Stepwise mutation of a minibinder against an Rrf2 family transcriptional regulator

Target, an Rrf2 family transcriptional regulator from Ignavibacteriota: MLKIAKSVEYSILALRYIAKNENMECVSTKEISEYENIPYDLLAKLMQKLVKQNIIISKQGKFGGYLLNISPEKLSLNDVILALDEKIQLTDCMVENPTKEDCARFENCCLRNPLSKMQDKITELFKSTTLQEILN

Starting binder: GEEAFEEFYKDIKREVLEEFGKNGDEDEELYKEAEEIIEELYEDMRDNELFQLILEVQARRRS

The predicted pose of the binder on its target:
């Protein structure tokens, strides 16, 4: 029912690892994949998306890897969702207020406002939480 | 952790069910369907490590 994409979860975990470990060195895809138990090929694709959105910087070469491009205090967890072109959805259908006369499935009408409120509250948790706050 | 999650869930459940009351259409079947959806969300959120981490952050803000 509640659908938070694994891509969002993995990306947040990866960013947390990078934030904790980027002292003076890049953090490699292999290092993140092994520590967070994220499939390497999936992680590599997620890192490329985060690079495109300027959340991390990619450095090439033998000692290459990733660094944060945004301060952890300034990066909300919702920013990661948006960067991945994802969203938090409770149901596939969120059409506003169809008429009861036009709708054979009136439960969609009656459930939309309550579910939308629930979805908004969950989204607010992500908007109000920063990467810095989850580092501990 | 688990206390912060249960409090968050109770608040959401209360608000969602109150929205049903505001619409003035208290069909017993729709109310039961809403409860089932809320219970499925409870299980999904409880098993999600990211949600648990976020809720712990919220709990620390309260202390």
């Amino acid at each position: 029912m509640l659908k938070i994409a694994k891509s969002v979860e993995y990306s947040i975990l990866a960013l947390r690892y990078i934030a904790k470990n980027e002292n003076m060195e890049c953090v490699s895809t292999k290092e993140i994949s092994e520590y967070e138990n994220i499939p390497y090929d999936l992680l590599a694709k997620l890192m490329q998306k985060l690079v495109k959105q300027n959340i991390i910087i990619s450095k090439q070469g033998k000692f290459g890897g990733y660094l944060l491009n945004i301060s952890p205090e300034k990066l909300s967890l919702n920013d990661v969702i948006l960067a991945l072109d994802e969203k938090i959805q409770l149901t596939d259908c969120m059409v506003e207020n169809p008429t009861k006369e036009d709708c054979a499935r009136f439960e969609n009408c009656c459930l939309r406002n309550p579910l939308s409120k629930m979805q908004d509250k969950i989204t607010e948790l992500f908007k109000s939480t920063t990467l810095q706050e989850i580092l501990n | 952790g688990e206390e912060a999650f249960e409090e968050f869930y109770k608040d959401i459940k209360r608000e969602v069910l109150e929205e049903f009351g505001k619409n003035g259409d208290e069909d017993e079947e729709l109310y039961k369907e809403a409860e089932e959806i809320i219970e499925e969300l409870y299980e999904d959120m409880r098993d999600n490590e990211l949600f648990q981490l976020i809720l712990e952050v919220q709990a620390r803000r309260r202390s």

All structures and effects reported here were computed by structure prediction rather than measured.

Step 1. Mutating E to D at position 40 and N to H at position 48 was predicted to be neutral for binding relative to the template (the best design so far, here the starting binder). In the binder's second helix, E40 had only grazed target M1, and the shorter D40 had no lasting contact. In the following loop, H48 preserved the hydrogen bond to target E9 and also touched target I4, without evident benefit. Neither mutation was kept.

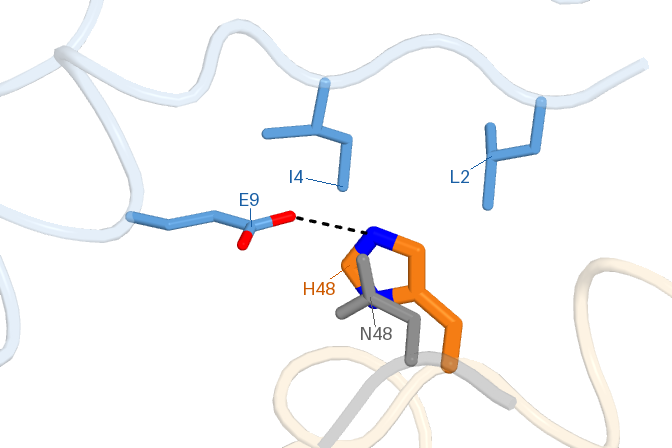
N to H at position 48 near target L2, I4 and E9, with the old side chain in gray, the new one in orange and target residues in blue. Here and below, any dashes link polar atoms that lie close in one sampled model; a bond that most other predictions lack is treated as absent in the text.

Step 2. The predicted effect of L to I at position 30 with I to M at position 54 was neutral. Binder I30, in the second helix, added target L111 to an existing contact with C110. In the third helix, M54 lay against target L77, L125, F126 and T129, as I54 had, suggesting that this largely hydrophobic pocket could accept a flexible nonpolar substitute. The template was unchanged.

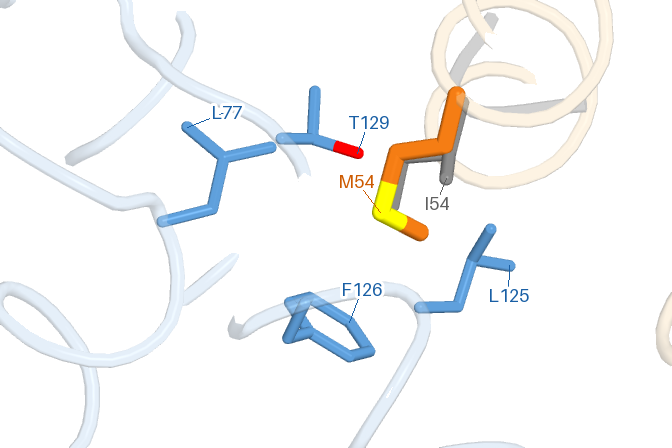
I to M at position 54, with target L77, L125, F126 and T129.

Step 3. With E to Q at position 33, the binder was expected to bind about as strongly as the template. This second-helix residue exchanged a contact with target L111 for a hydrogen bond to target N108. Its negative charge thus seemed dispensable in this background, and the mutation was not adopted.

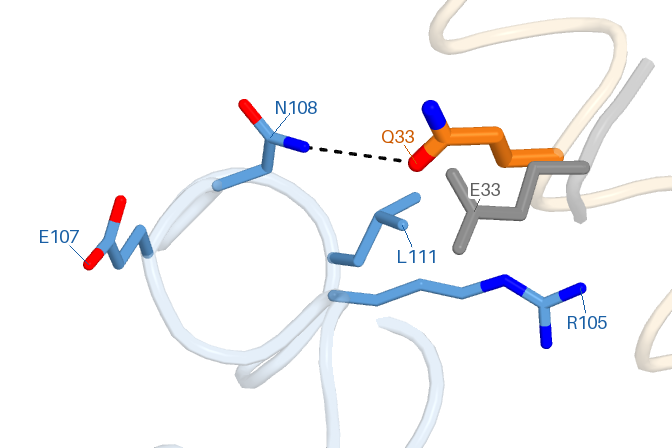
E to Q at position 33, with target R105, E107, N108 and L111.

Step 4. After mutation of I to D at position 54 and V to K at position 57, predicted engagement with the target faded sharply. The variant could not be placed reliably, so its contacts were unknown. In the template, binder I54 occupied the pocket around target L77 and F126, and V57 rested against target E133. The cost of burying a carboxylate in that pocket was a plausible cause, although K57 may have contributed. Both were discarded.

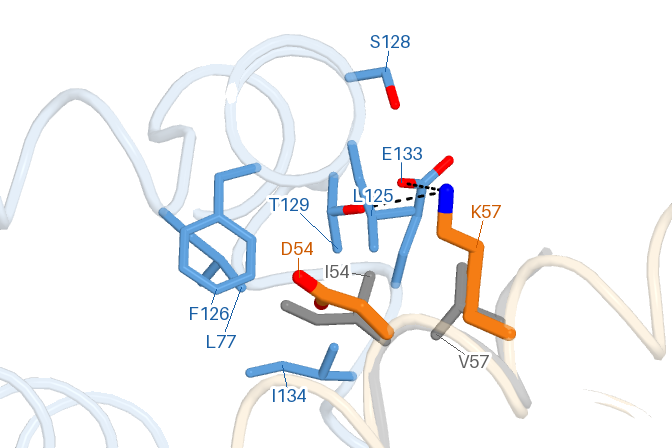
I to D at position 54 and V to K at position 57, with target residues including L77, L125, F126 and E133.

Step 5. The modelled complex bearing V to I at position 16 was about as tight as that of the template. Either side chain, projecting from the binder's first helix, met target P114 and M118. The added methylene apparently fitted without offering an advantage, and V16 was retained.

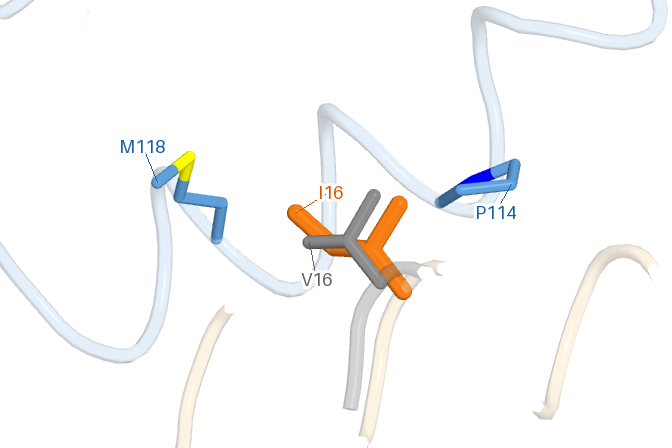
V to I at position 16, with target P114 and M118.

Step 6. Incorporating L to N at position 30 and F to M at position 51 left predicted affinity essentially unaltered. Binder N30 still touched target C110. In the binder's third helix, F51 had contacted target I122 and L125, whereas M51 reached target L2, I4 and F126. One set of hydrophobic contacts may have compensated for the other. The template stayed as it was.

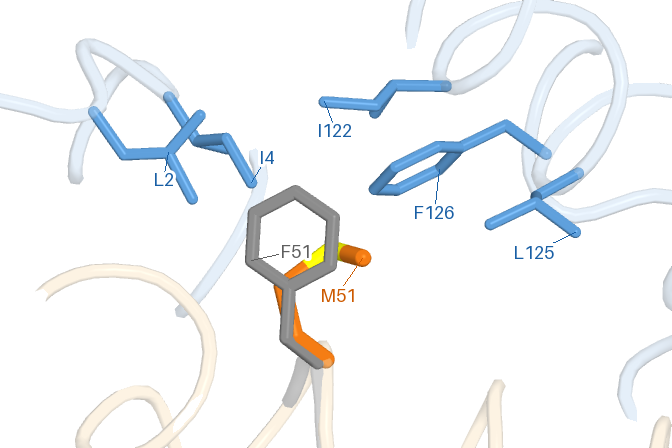
F to M at position 51, with target L2, I4, I122, L125 and F126.

Step 7. Mutating I to M at position 37 and V to A at position 57 was predicted to be beneficial for binding. In the binder's second helix, I37 had contacted only target L115, while M37 also reached M1, P114 and M118. Binder A57 remained against target E133. Wider coverage of a nonpolar surface by the longer methionine could explain the gain, but the mutations were not tested separately. This variant became the template.

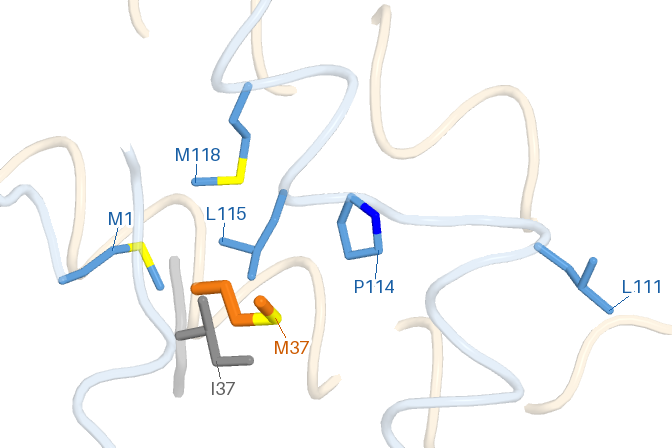
I to M at position 37, with target M1, L111, P114, L115 and M118.

Step 8. The computed effect of I to L at position 12, N to D at position 23 and R to K at position 61 was favorable. In the binder's first helix, L12 kept the contacts with target M118 and K121, and D23 formed a salt bridge with target R112, where N23 had lacked a regular partner. Near the binder's C terminus, K61 preserved the hydrogen bond to the target S128 backbone and the salt bridge with target E133, and also lay against the latter. No single mutation could be credited, and all were carried forward.

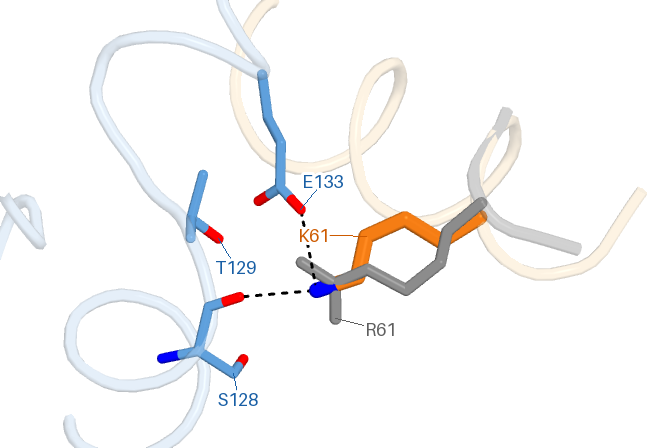
R to K at position 61, with target S128, T129 and E133.

Step 9. With L to F at position 12 and E to D at position 33, the binder was expected to bind less strongly. Binder F12 still met target M118 and K121, but binder F8 lost target K121 and binder V16 shifted from target P114 to M118. In this template, E33 had touched target M94 and formed a salt bridge with target R105, and the shorter D33 did neither. Crowding by the ring or the loss of reach could have been responsible. The pair was rejected.

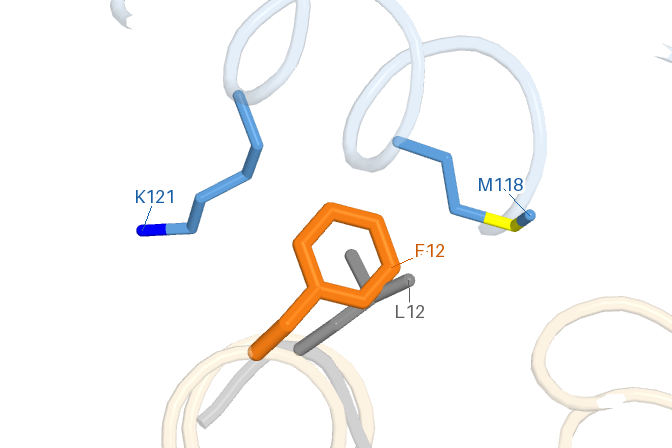
L to F at position 12, with target M118 and K121.

Step 10. After mutation of F to M at position 20 and D to K at position 23, predicted engagement remained steady. Binder M20 kept target P114 but lost R112, and binder K23 lay against target N113 in place of the R112 salt bridge. That bridge therefore seemed inessential, though a new one between binder E15 and target K117 may have offset its loss. Neither mutation was kept.

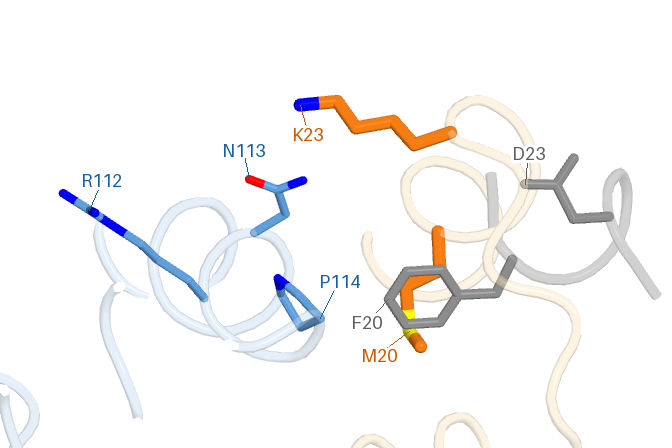
F to M at position 20 and D to K at position 23, with target R112, N113 and P114.

Step 11. The modelled complex bearing L to R at position 12, D to V at position 23 and I to F at position 54 was much looser than that of the template. Binder R12 stayed against target M118 and K121, but the salt bridge from binder E15 to K121 disappeared. Binder V23 lost the bridge to target R112, and the bulkier F54 exchanged target T129 for I134. A positive charge beside target K121 or an overfilled pocket at binder position 54 might have caused the decline. All were discarded.

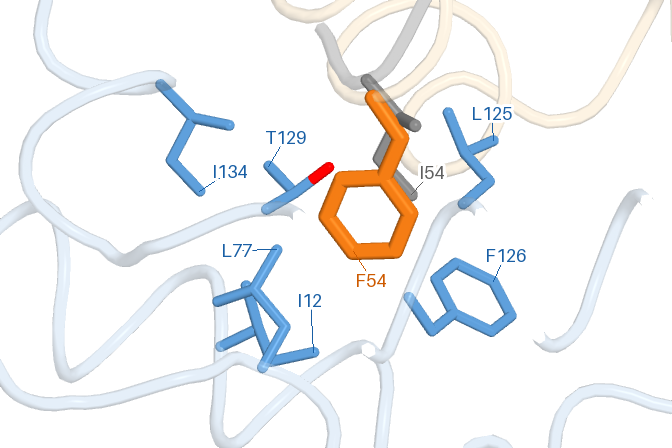
I to F at position 54, with target I12, L77, L125, F126, T129 and I134.

Step 12. Incorporating L to R at position 12 and E to D at position 19 greatly reduced predicted affinity. Binder R12 again met target M118 and K121, while D19, further along the first helix, lost the contact that E19 had made with target R112. Arginine at position 12, shared with step 11, was the likelier cause, since it placed a positive charge between a nonpolar methionine and a lysine, but it was never tested alone. The template was retained.

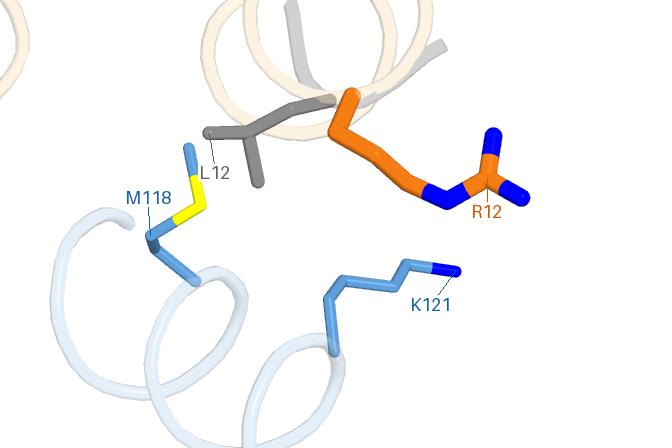
L to R at position 12, with target M118 and K121.

Step 13. Mutating L to M at position 30, E to Q at position 33 and L to K at position 50 was predicted to be strongly detrimental to binding. Binder M30 moved from target F106 to C110, and Q33 gave up target M94 and the R105 salt bridge for L111. At the start of the binder's third helix, L50 had contacted target E9, I12 and F126, whereas K50 touched E9 and L13. Positions 30 and 33 had tolerated earlier changes, so lost hydrophobic contact at position 50 was the leading explanation. The variant was dropped.

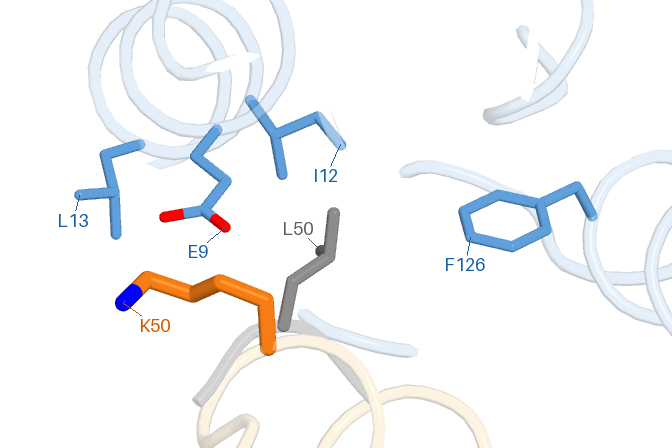
L to K at position 50, with target E9, I12, L13 and F126.

Step 14. The predicted effect of G to A at position 24 with A to L at position 34 was favorable. Binder position 24, in the loop after the first helix, had no persistent target contact before or after. In the second helix, A34 had touched only target P114, and L34 also reached L111. The larger side chain may have filled nonpolar space, or alanine may have stiffened the loop. Both mutations entered the template.

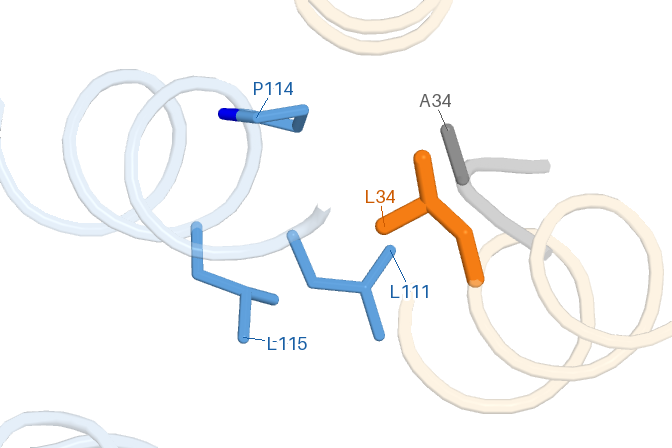
A to L at position 34, with target L111, P114 and L115.

Step 15. With L to V at position 12, L to K at position 41 and I to V at position 54, the binder was expected to bind far less strongly. Binder V12 kept target M118 and K121, but the smaller V54 no longer reached target L77. In the second helix, L41 had sat among target L2, M118 and I122. Its replacement, K41, lost L2 and I122, touched L115 and formed a hydrogen bond to the target L90 backbone. That bond probably could not repay the cost of a charge in hydrophobic surroundings, though either valine may have added to the loss. None was kept.

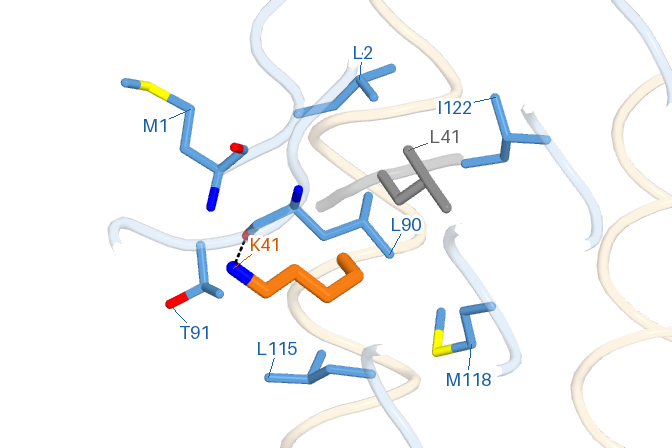
L to K at position 41, with target residues including L2, L90, L115, M118 and I122.

Step 16. After mutation of Q to H at position 52, predicted engagement with the target intensified. Neither side chain at this third-helix position made sustained contact with the target. A hydrogen bond from binder N48 to target E9, also present in the starting design, reappeared, but the contacts did not clearly explain the gain. The mutation was kept.

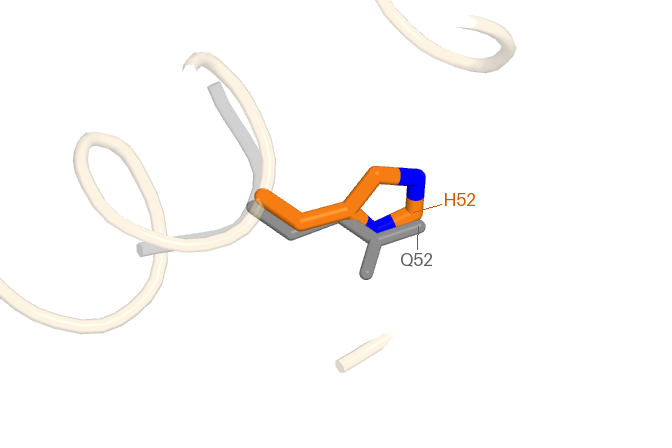
Q to H at position 52, with no target residue close enough to be drawn.

The best design overall combined the mutations from steps 7, 8, 14 and 16. It had a confidently modelled interface and was predicted to bind far better than the starting binder.

Final binder: GEEAFEEFYKDLKREVLEEFGKDADEDEELYKELEEMIEELYEDMRDNELFHLILEAQARKRS

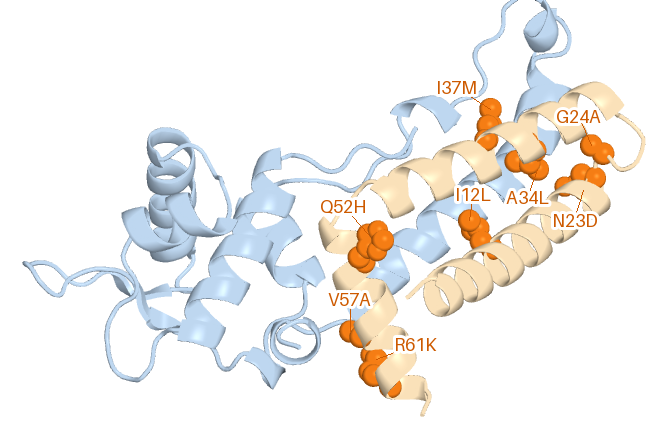
The final complex, with the target in pale blue, the binder in pale orange and side chains that differ from the start as orange spheres.

Overall, the predictions favored a broad hydrophobic interface with polar contacts at its margins. Binder F8, L12, V16, M37, I38, L41 and M45 covered the target surface around P114, L115, M118, I122 and L125, with F20 and L34 extending it near target L111 and P114. Binder L50, F51 and I54 gathered around target F126, and I54 also reached L77. Medium-sized nonpolar side chains appeared best suited to binder positions 12, 41, 50 and 54, with methionine tolerated at 51 and 54. Longer nonpolar side chains at 34 and 37 accompanied predicted gains.

At the margins, the favored design paired binder E15 with target K121, D44 with the target M1 and L2 backbone, N48 with target E9, Q58 with target S128 and T129, and K61 with target S128 and E133. Binder positions 23 and 30 accepted varied chemistry. The predictions argued most strongly against charged residues at binder positions 12, 41, 50 and 54, and more tentatively against phenylalanine or valine at 12 or 54, although each of these was tested only alongside other mutations.